User: A methionine sits on one of the helices lining this site on the target, an anti-sigma factor antagonist from a Streptomyces species. The design is a 68-residue minibinder.

Target: MGCIEDLERGEQGVTDDVQRRVVHVGGEMDVDRAPMLRHALHTAITEPGGPAEIVVDLSDLSFCDSSGLSVLVNARPTAAEHGRRISLRNPQPQFRRLLEMSGADALFPITDS

Starting binder: MRKEFVEFFSRFKEKFLKYLKKGKFKKARQIIESLKFFADKVPSGDEEKRRLYYEYVNEFEEILKENQ

Predicted starting complex, target first:
Amino acid sequence: MGCIEDLERGEQGVTDDVQRRVVHVGGEMDVDRAPMLRHALHTAITEPGGPAEIVVDLSDLSFCDSSGLSVLVNARPTAAEHGRRISLRNPQPQFRRLLEMSGADALFPITDS
Amino acid sequence: MRKEFVEFFSRFKEKFLKYLKKGKFKKARQIIESLKFFADKVPSGDEEKRRLYYEYVNEFEEILKENQ
């Protein structure tokens, strides 16, 4: 119980709780790192018996370009095929503007918690 | 709204110039492609906004040519 609240995770990792799978993204997302995010999402989406909700935690992501945004958008059809859905949590101002300027804000539930 | 637009491009320009200084020309090109991606998302009725995107794209393309 306390370990989840203590945030003792690595900068990029996947954590679970009973109802959702959390994919953490930190630092700066660019063309070099986008494949790693794609693989983390694919693993979460395709895991047998995994939760239906996948939360991408953006609280530590200070910059993202179109390559990182495209990974998130393109994961949606694969998630849907596996009965899963992707939501975003705690986007920083730069990422929020990225969503707004691309129109992708309509594609994802967003929470600030 | 103008401030948010300036901040958006400022962050991309900062990354673009950093990549150029390090000789990372493929990454610098990706910044330009990102701006083109966002320009293509501007609604067809907002010509002023679309034109502003391409002013930045053209600026970055000229800088890239001068540094390769």
């Amino acid at each position: 119980m306390g370990c989840i609240e203590d945030l003792e995770r690595g900068e990029q990792g996947v954590t679970d709780d009973v109802q959702r799978r959390v994919v953490h993204v930190g630092g700066e997302m660019d063309v070099d790192r986008a494949p790693m995010l794609r693989h983390a999402l694919h693993t979460a989406i395709t895991e047998p018996g995994g939760p239906a909700e996948i939360v991408v935690d953006l609280s530590d992501l200070s910059f993202c370009d179109s390559s990182g945004l495209s990974v998130l958008v393109n994961a949606r059809p694969t998630a849907a095929e596996h009965g899963r859905r992707i939501s975003l949590r705690n986007p920083q101002p730069q990422f929020r503007r990225l969503l707004e300027m691309s129109g992708a804000d309509a594609l994802f539930p967003i929470t600030d918690s | 709204m103008r401030k948010e637009f300036v901040e958006f491009f400022s962050r991309f320009k900062e990354k673009f110039l950093k990549y150029l200084k390090k000789g990372k020309f493929k990454k610098a090109r990706q910044i330009i492609e990102s701006l083109k991606f966002f320009a293509d998302k501007v609604p067809s009725g907002d010509e002023e906004k679309r034109r502003l995107y391409y002013e930045y794209v053209n600026e970055f393309e000229e800088i890239l040519k001068e540094n390769q």

How do they meet?

Expert: The binder's first two helices lay phenylalanines against that methionine, target M101, and against target L98 and F63, while its lysines pair with target E28, D30 and D32. Every structure and effect on binding here is computed rather than measured.

User: One mutant of the binder has E to A at position 4 and R to N at position 11. E4 rests against target R97, near E100, and R11 hydrogen-bonds to the backbone of target S62. Is it expected to bind less well?

Expert: No, comparable binding is expected, so the start remains the reference, meaning the best design so far. A4 only grazes the target, and N11 lies against target Q94. The hydrogen bond appears dispensable here.

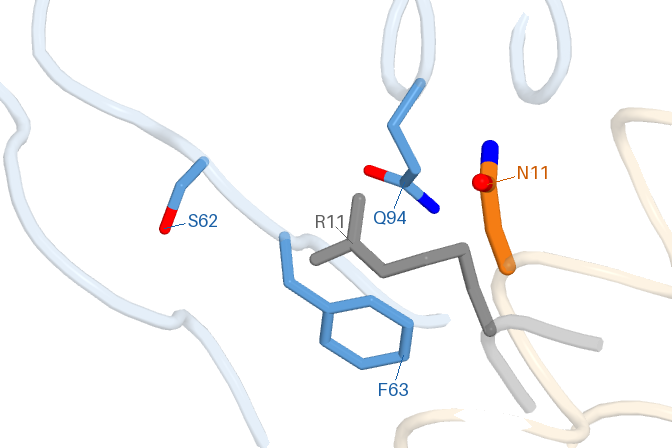
R to N at position 11 by target S62, F63 and Q94, with the old side chain gray, the new orange and target residues blue. Each close-up shows one of several predicted models, with close polar atoms joined by dashes; the discussion ignores those that don't recur across predictions.

User: Take E to S at position 4, beside target R97, with F to P at position 38. F38 touches target S66, L69, L98, M101 and S102. Can this be regarded as beneficial?

Expert: No, it is predicted to be highly detrimental. S4 hydrogen-bonds to target R97, but P38 makes no lasting contact. Proline probably empties a hydrophobic patch and disturbs the second helix.

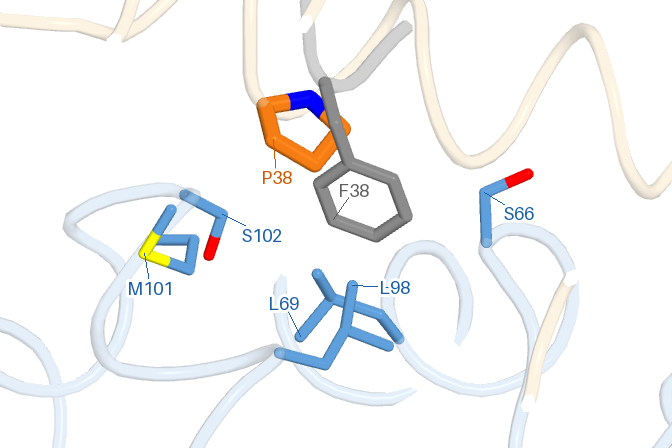
F to P at position 38, with target S66, L69, L98, M101 and S102.

User: Consider K to E at position 15 and S to D at position 34. K15 touches target F63 and pairs with E28, while S34 hydrogen-bonds to target S66. Do these substitutions weaken the predicted interaction?

Expert: Yes, severely, and the binder cannot be placed reliably. Both new carboxylates may be repelled by acidic neighbors, target E28 and D65.

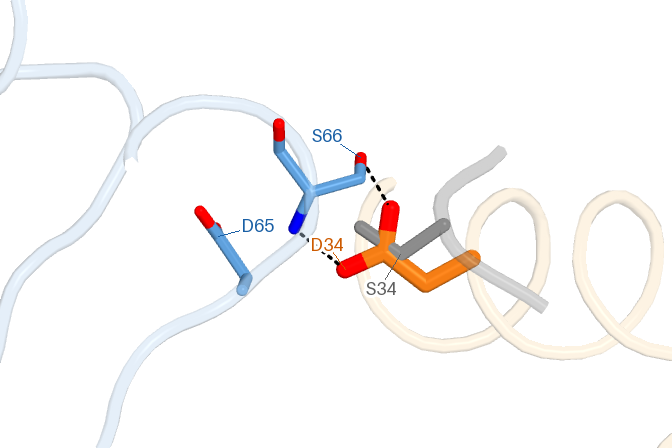
S to D at position 34, with target D65 and S66.

User: What about F to Y at position 5 and V to K at position 6? F5 touches target M101, and V6 has no stable contact. Would poorer binding be expected?

Expert: No, better binding is expected, and this becomes the reference. Y5 stays on target M101, binder F9 joins it, and binder Y53 hydrogen-bonds to that methionine's backbone. K6 remains uninvolved. A closer fit around the methionine may explain the gain, though neither substitution is isolated.

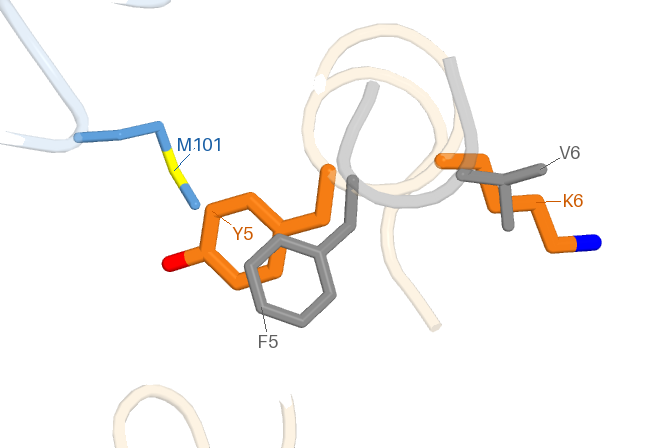
F to Y at position 5 and V to K at position 6, with target M101.

User: Next come E to D at position 4, beside target R97, and K to R at position 27. K27 forms salt bridges with target D30 and D32. Is the pair beneficial?

Expert: No, predicted binding falls sharply. D4 gains a salt bridge to target R97, but R27 touches target V31 and pairs only with D32. Losing the second acid may contribute.

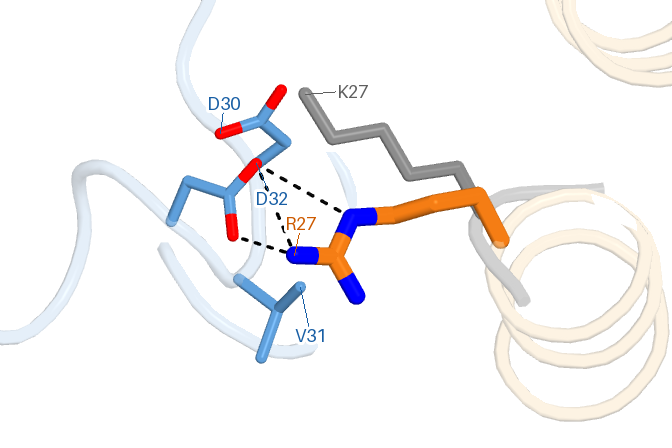
K to R at position 27, with target D30, V31 and D32.

User: Take F to I at position 37 and F to V at position 38. Both rings touch target S66, and F38 also reaches target L98 and S102. Does the modelled interaction weaken?

Expert: Yes, greatly. The binder shifts, with both new residues on target S70 and V38 also on target L69. These smaller, beta-branched side chains probably cannot hold the helix in its former place.

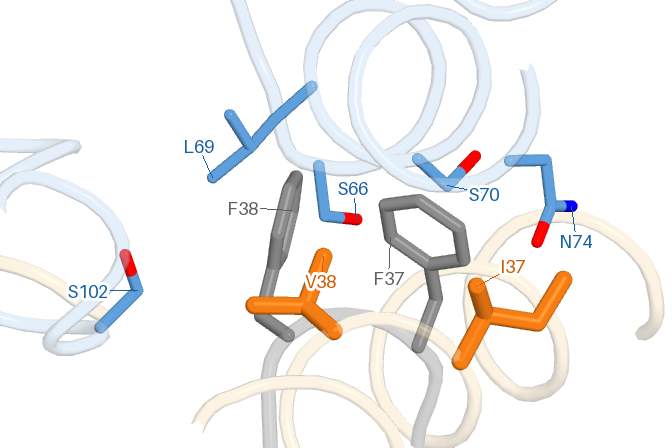
F to I at position 37 and F to V at position 38 near target S66, L69 and S70, with the old binder overlaid on the new pose.

User: With only E to K at position 4, where the glutamate lies against target R97, is the mutant expected to bind less well than the reference?

Expert: Yes, weaker binding is predicted. K4 keeps that contact and pairs with target E100, but binder F9's contact and Y53's hydrogen bond with target M101 disappear. The new salt bridge apparently does not compensate.

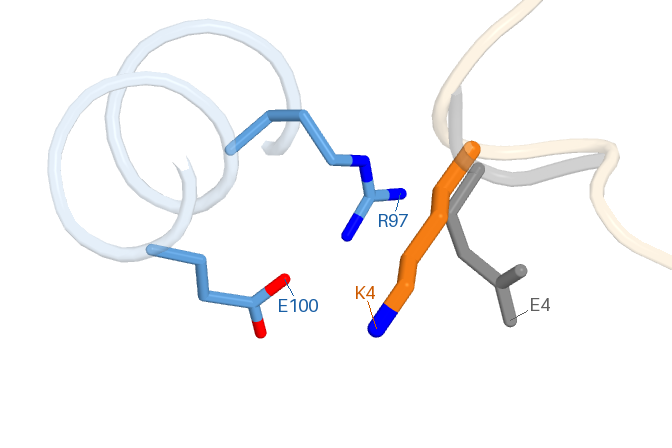
E to K at position 4, with target R97 and E100.

User: Can V to I at position 42, a loop residue with no regular target contact, be regarded as beneficial?

Expert: No, it is computed to be very detrimental. I42 brushes target M101, and binder Y53 loses its hydrogen bond there. Crowding is possible, but the contacts hardly explain so large a loss.

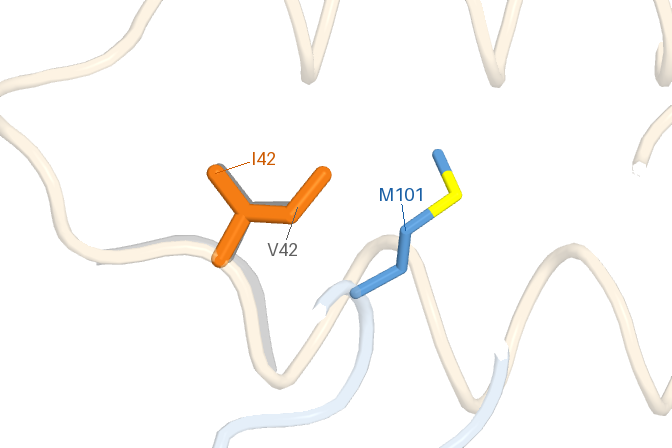
V to I at position 42, with target M101.

User: Another mutant has Y to F at position 5 and F to S at position 8. Both old residues touch target M101, and F8 also meets target R97 and L98. Does this weaken the predicted interaction?

Expert: Yes, greatly. F5 keeps its contact, but S8 only skims target Q94 and R97, and binder F9 and K49 leave the methionine. Removing the F8 ring plausibly leaves a gap, though the reversion may also cost something.

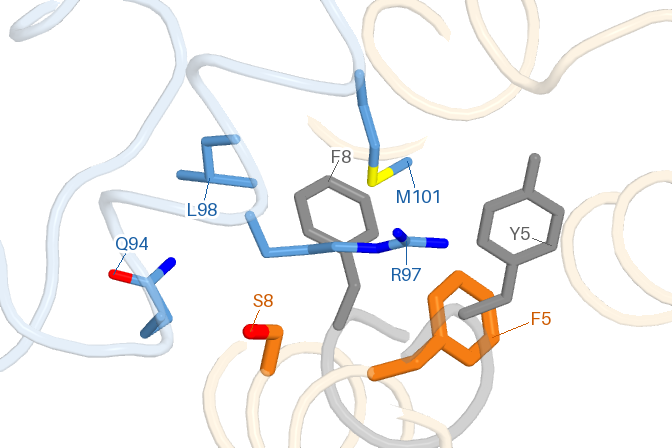
Y to F at position 5 and F to S at position 8, with target Q94, R97, L98 and M101.

User: Consider F to W at position 9 and K to I at position 41. F9 rests on target M101, and K41 grazes target S102. Would one anticipate a drop in predicted binding?

Expert: Yes, far poorer binding is predicted, with no dependable bound arrangement. Tryptophan may be too bulky, but there are no contacts to confirm that.

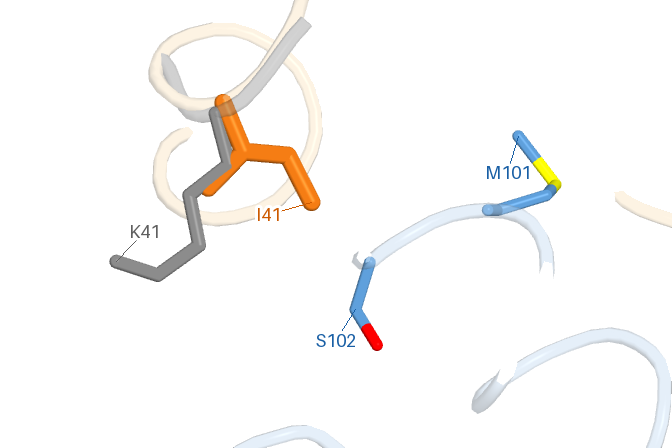
K to I at position 41, with target M101 and S102.

User: What of K to T at position 15, where the lysine pairs with target E28 and touches F63? Is that beneficial?

Expert: No, it is predicted to be detrimental. T15 still touches target F63, and binder K18 takes over the salt bridge, perhaps an incomplete replacement.

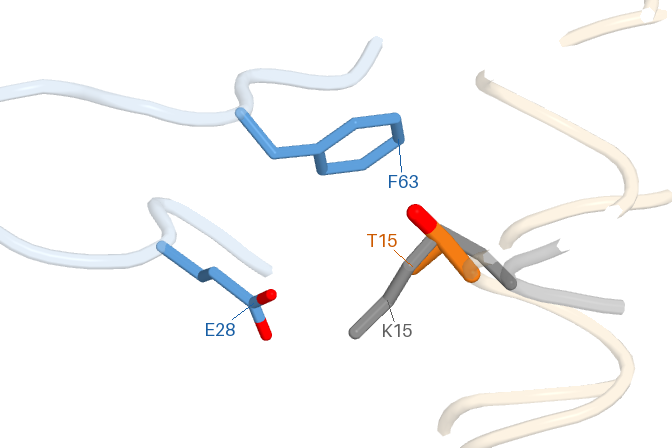
K to T at position 15, with target E28 and F63.

User: Now take F to I at position 38 and Y to R at position 53. F38 touches target S66, L98 and S102, while Y53, on the third helix, touches and hydrogen-bonds to target M101. Does the modelled interaction weaken?

Expert: No, it is essentially unaffected, and the reference stands. I38 meets target L98 and M101, and R53 stays against the methionine. Isoleucine seems to preserve enough hydrophobic coverage in this pairing.

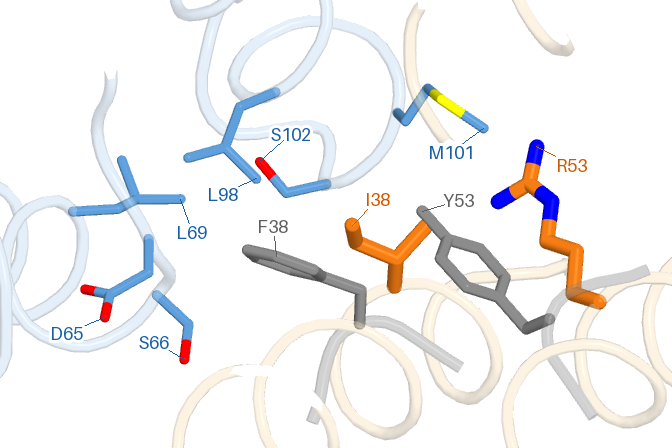
F to I at position 38 and Y to R at position 53, with target S66, L98, M101 and S102.

User: Suppose I to K at position 31 accompanies F to L at position 38. I31 lies on target F63, and F38 on target S66, L98 and S102. Is this mutant expected to bind less well?

Expert: Yes, much weaker binding is predicted, and no trustworthy placement emerges. Putting a charge against target F63 may be costly, though leucine's share is unknown.

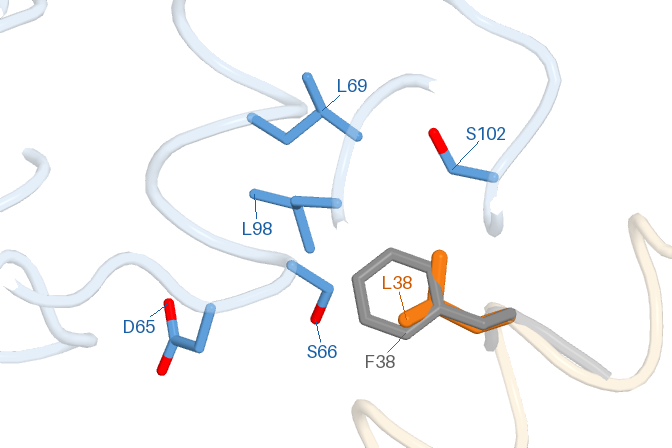
F to L at position 38 near target S66, L69 and L98, with the mutant overlaid on the earlier pose.

User: Can Y to H at position 19 be regarded as beneficial? In the reference, this tyrosine only brushes target D30.

Expert: Yes, it is predicted to be beneficial and is carried into the new reference. H19 has no persistent contact, while binder F38 regains target L69. The local contacts do not explain the improvement.

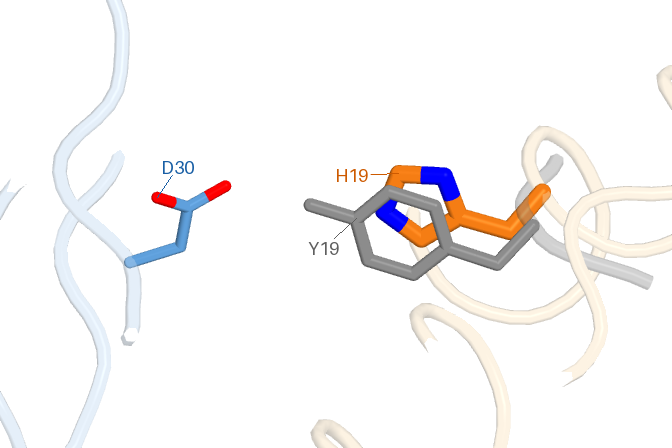
Y to H at position 19, with target D30.

User: Consider E to R at position 4 and E to Q at position 7. E4 touches target R97, and E7 forms a salt bridge with it. Does this weaken the predicted interaction?

Expert: No, it is about the same, so neither is kept. R4 lies against target R97, and Q7 scarcely reaches it. That salt bridge seems expendable in this combination.

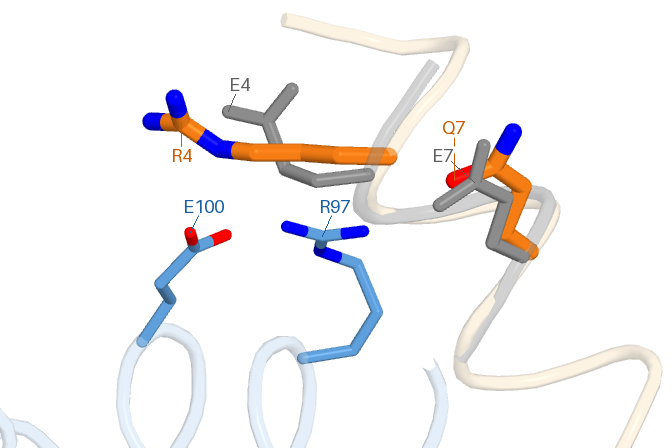
E to R at position 4 and E to Q at position 7, with target R97 and E100.

User: Take R to Y at position 11 and K to Q at position 15. R11 contacts target Q94 and the S62 backbone, and K15 contacts target E28 and F63. Would poorer binding be expected?

Expert: Yes, far poorer binding is expected. Y11 touches target F63 and Q94 and hydrogen-bonds to the C64 backbone, while Q15 hydrogen-bonds to target E28. However, binder F9 and K49 leave target M101, which may outweigh those additions.

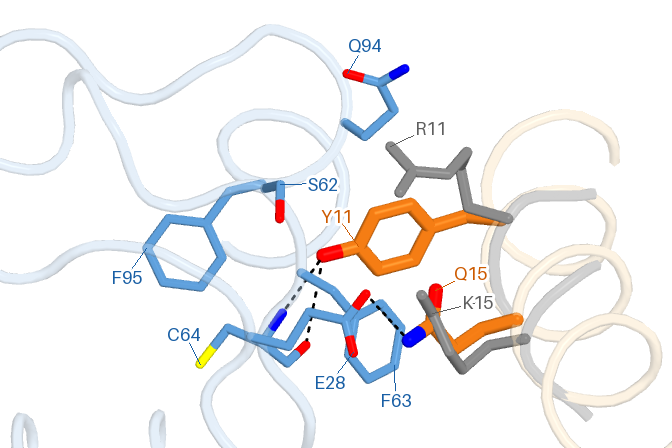
R to Y at position 11 and K to Q at position 15, with target E28, F63, C64 and Q94.

User: From those same starting contacts, is R to D at position 11 with K to T at position 15 beneficial?

Expert: Yes, predicted binding improves, and this mutant becomes the reference. D11 touches target Q94 and forms a salt bridge with R97. T15 rests on target F63, and binder K18 pairs with target E28. Since threonine alone is unfavorable in an earlier reference, the aspartate's charge pairing is the likelier source of the gain, although it is never tested alone.

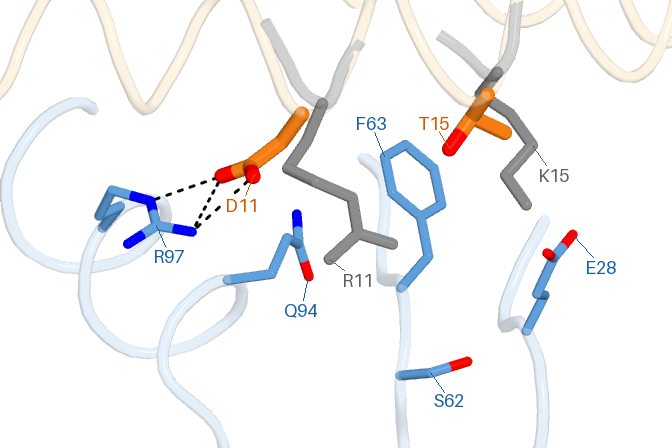
R to D at position 11 and K to T at position 15, with target E28, F63, Q94 and R97.

User: What about Y to K at position 5 and S to R at position 34? Y5 touches target M101, and S34 hydrogen-bonds to both backbone and side chain of target S66. Does the modelled interaction weaken?

Expert: Yes, sharply. K5 still touches the methionine. R34 reaches target V31 and D65 but loses the backbone bond, and binder F12 leaves target L98. Arginine may wedge the surfaces apart, and lysine may cover the methionine less well than a ring.

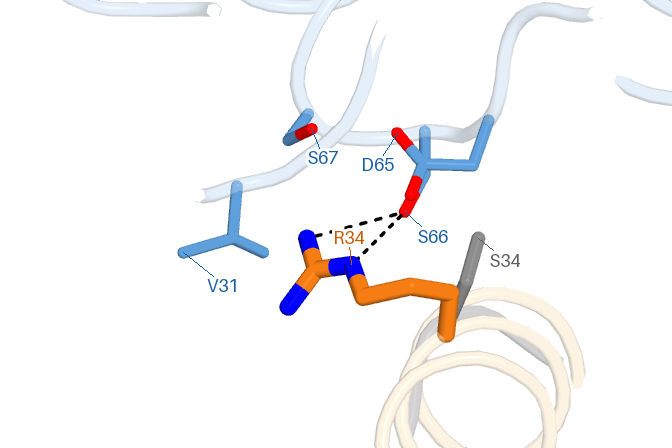
S to R at position 34, with target V31, D65 and S66.

User: Consider E to S at position 7 and K to E at position 27. E7 pairs with target R97, and K27 with target D30 and D32. Would one anticipate a drop in predicted binding?

Expert: Yes, weaker binding is expected. S7 touches target R97 without a salt bridge, and E27 sits near target D32. Lost charge pairs and new repulsion are the likely causes.

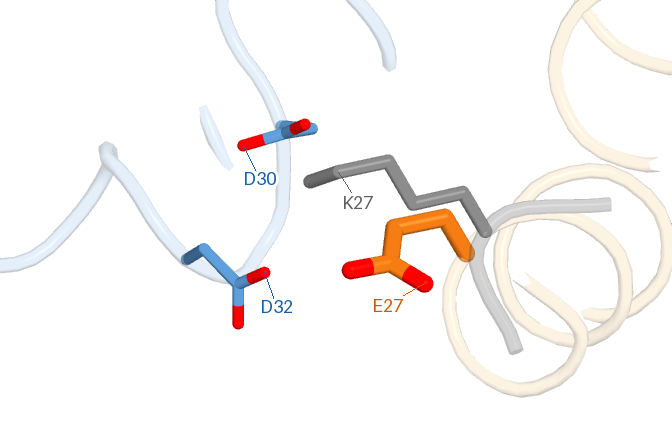
K to E at position 27, with target D30 and D32.

User: Which design is best overall?

Expert: It carries F to Y at position 5, V to K at position 6, R to D at position 11, K to T at position 15 and Y to H at position 19. It is predicted to bind far better than the start, with a confidently modelled interface.

Final binder: MRKEYKEFFSDFKETFLKHLKKGKFKKARQIIESLKFFADKVPSGDEEKRRLYYEYVNEFEEILKENQ

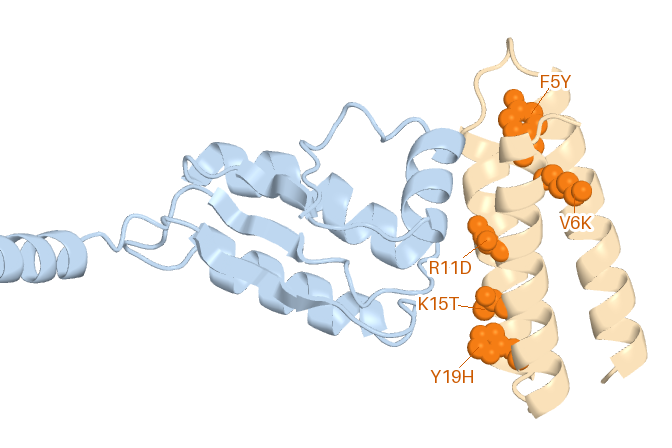
The final complex, with the target pale blue, the binder pale orange and side chains that differ from the start as orange spheres.

User: What does this target want from a binder?

Expert: The predictions favor a hydrophobic center. Binder Y5, F8, F9, K49 and Y53 surround target M101, while binder F8, F12 and F38 cover target L98, and binder F12 and I31 cover target F63. Position 38 suits a large nonpolar side chain, with isoleucine tolerated in one pairing. Position 34 suits a small serine that bonds to both backbone and side chain of target S66.

Around that center, they favor complementary charges: aspartate at position 11 facing target R97, lysine at position 27 facing target D30 and D32, and a lysine at position 15 or 18 facing target E28.

They disfavor acids facing the target's acidic loops, proline or valine at position 38, serine at position 8, charge at position 31 and extra bulk at positions 9, 34 or 42, though most of that evidence comes from paired substitutions. Above all, they argue against gaining a peripheral polar contact at the expense of the packing around target M101.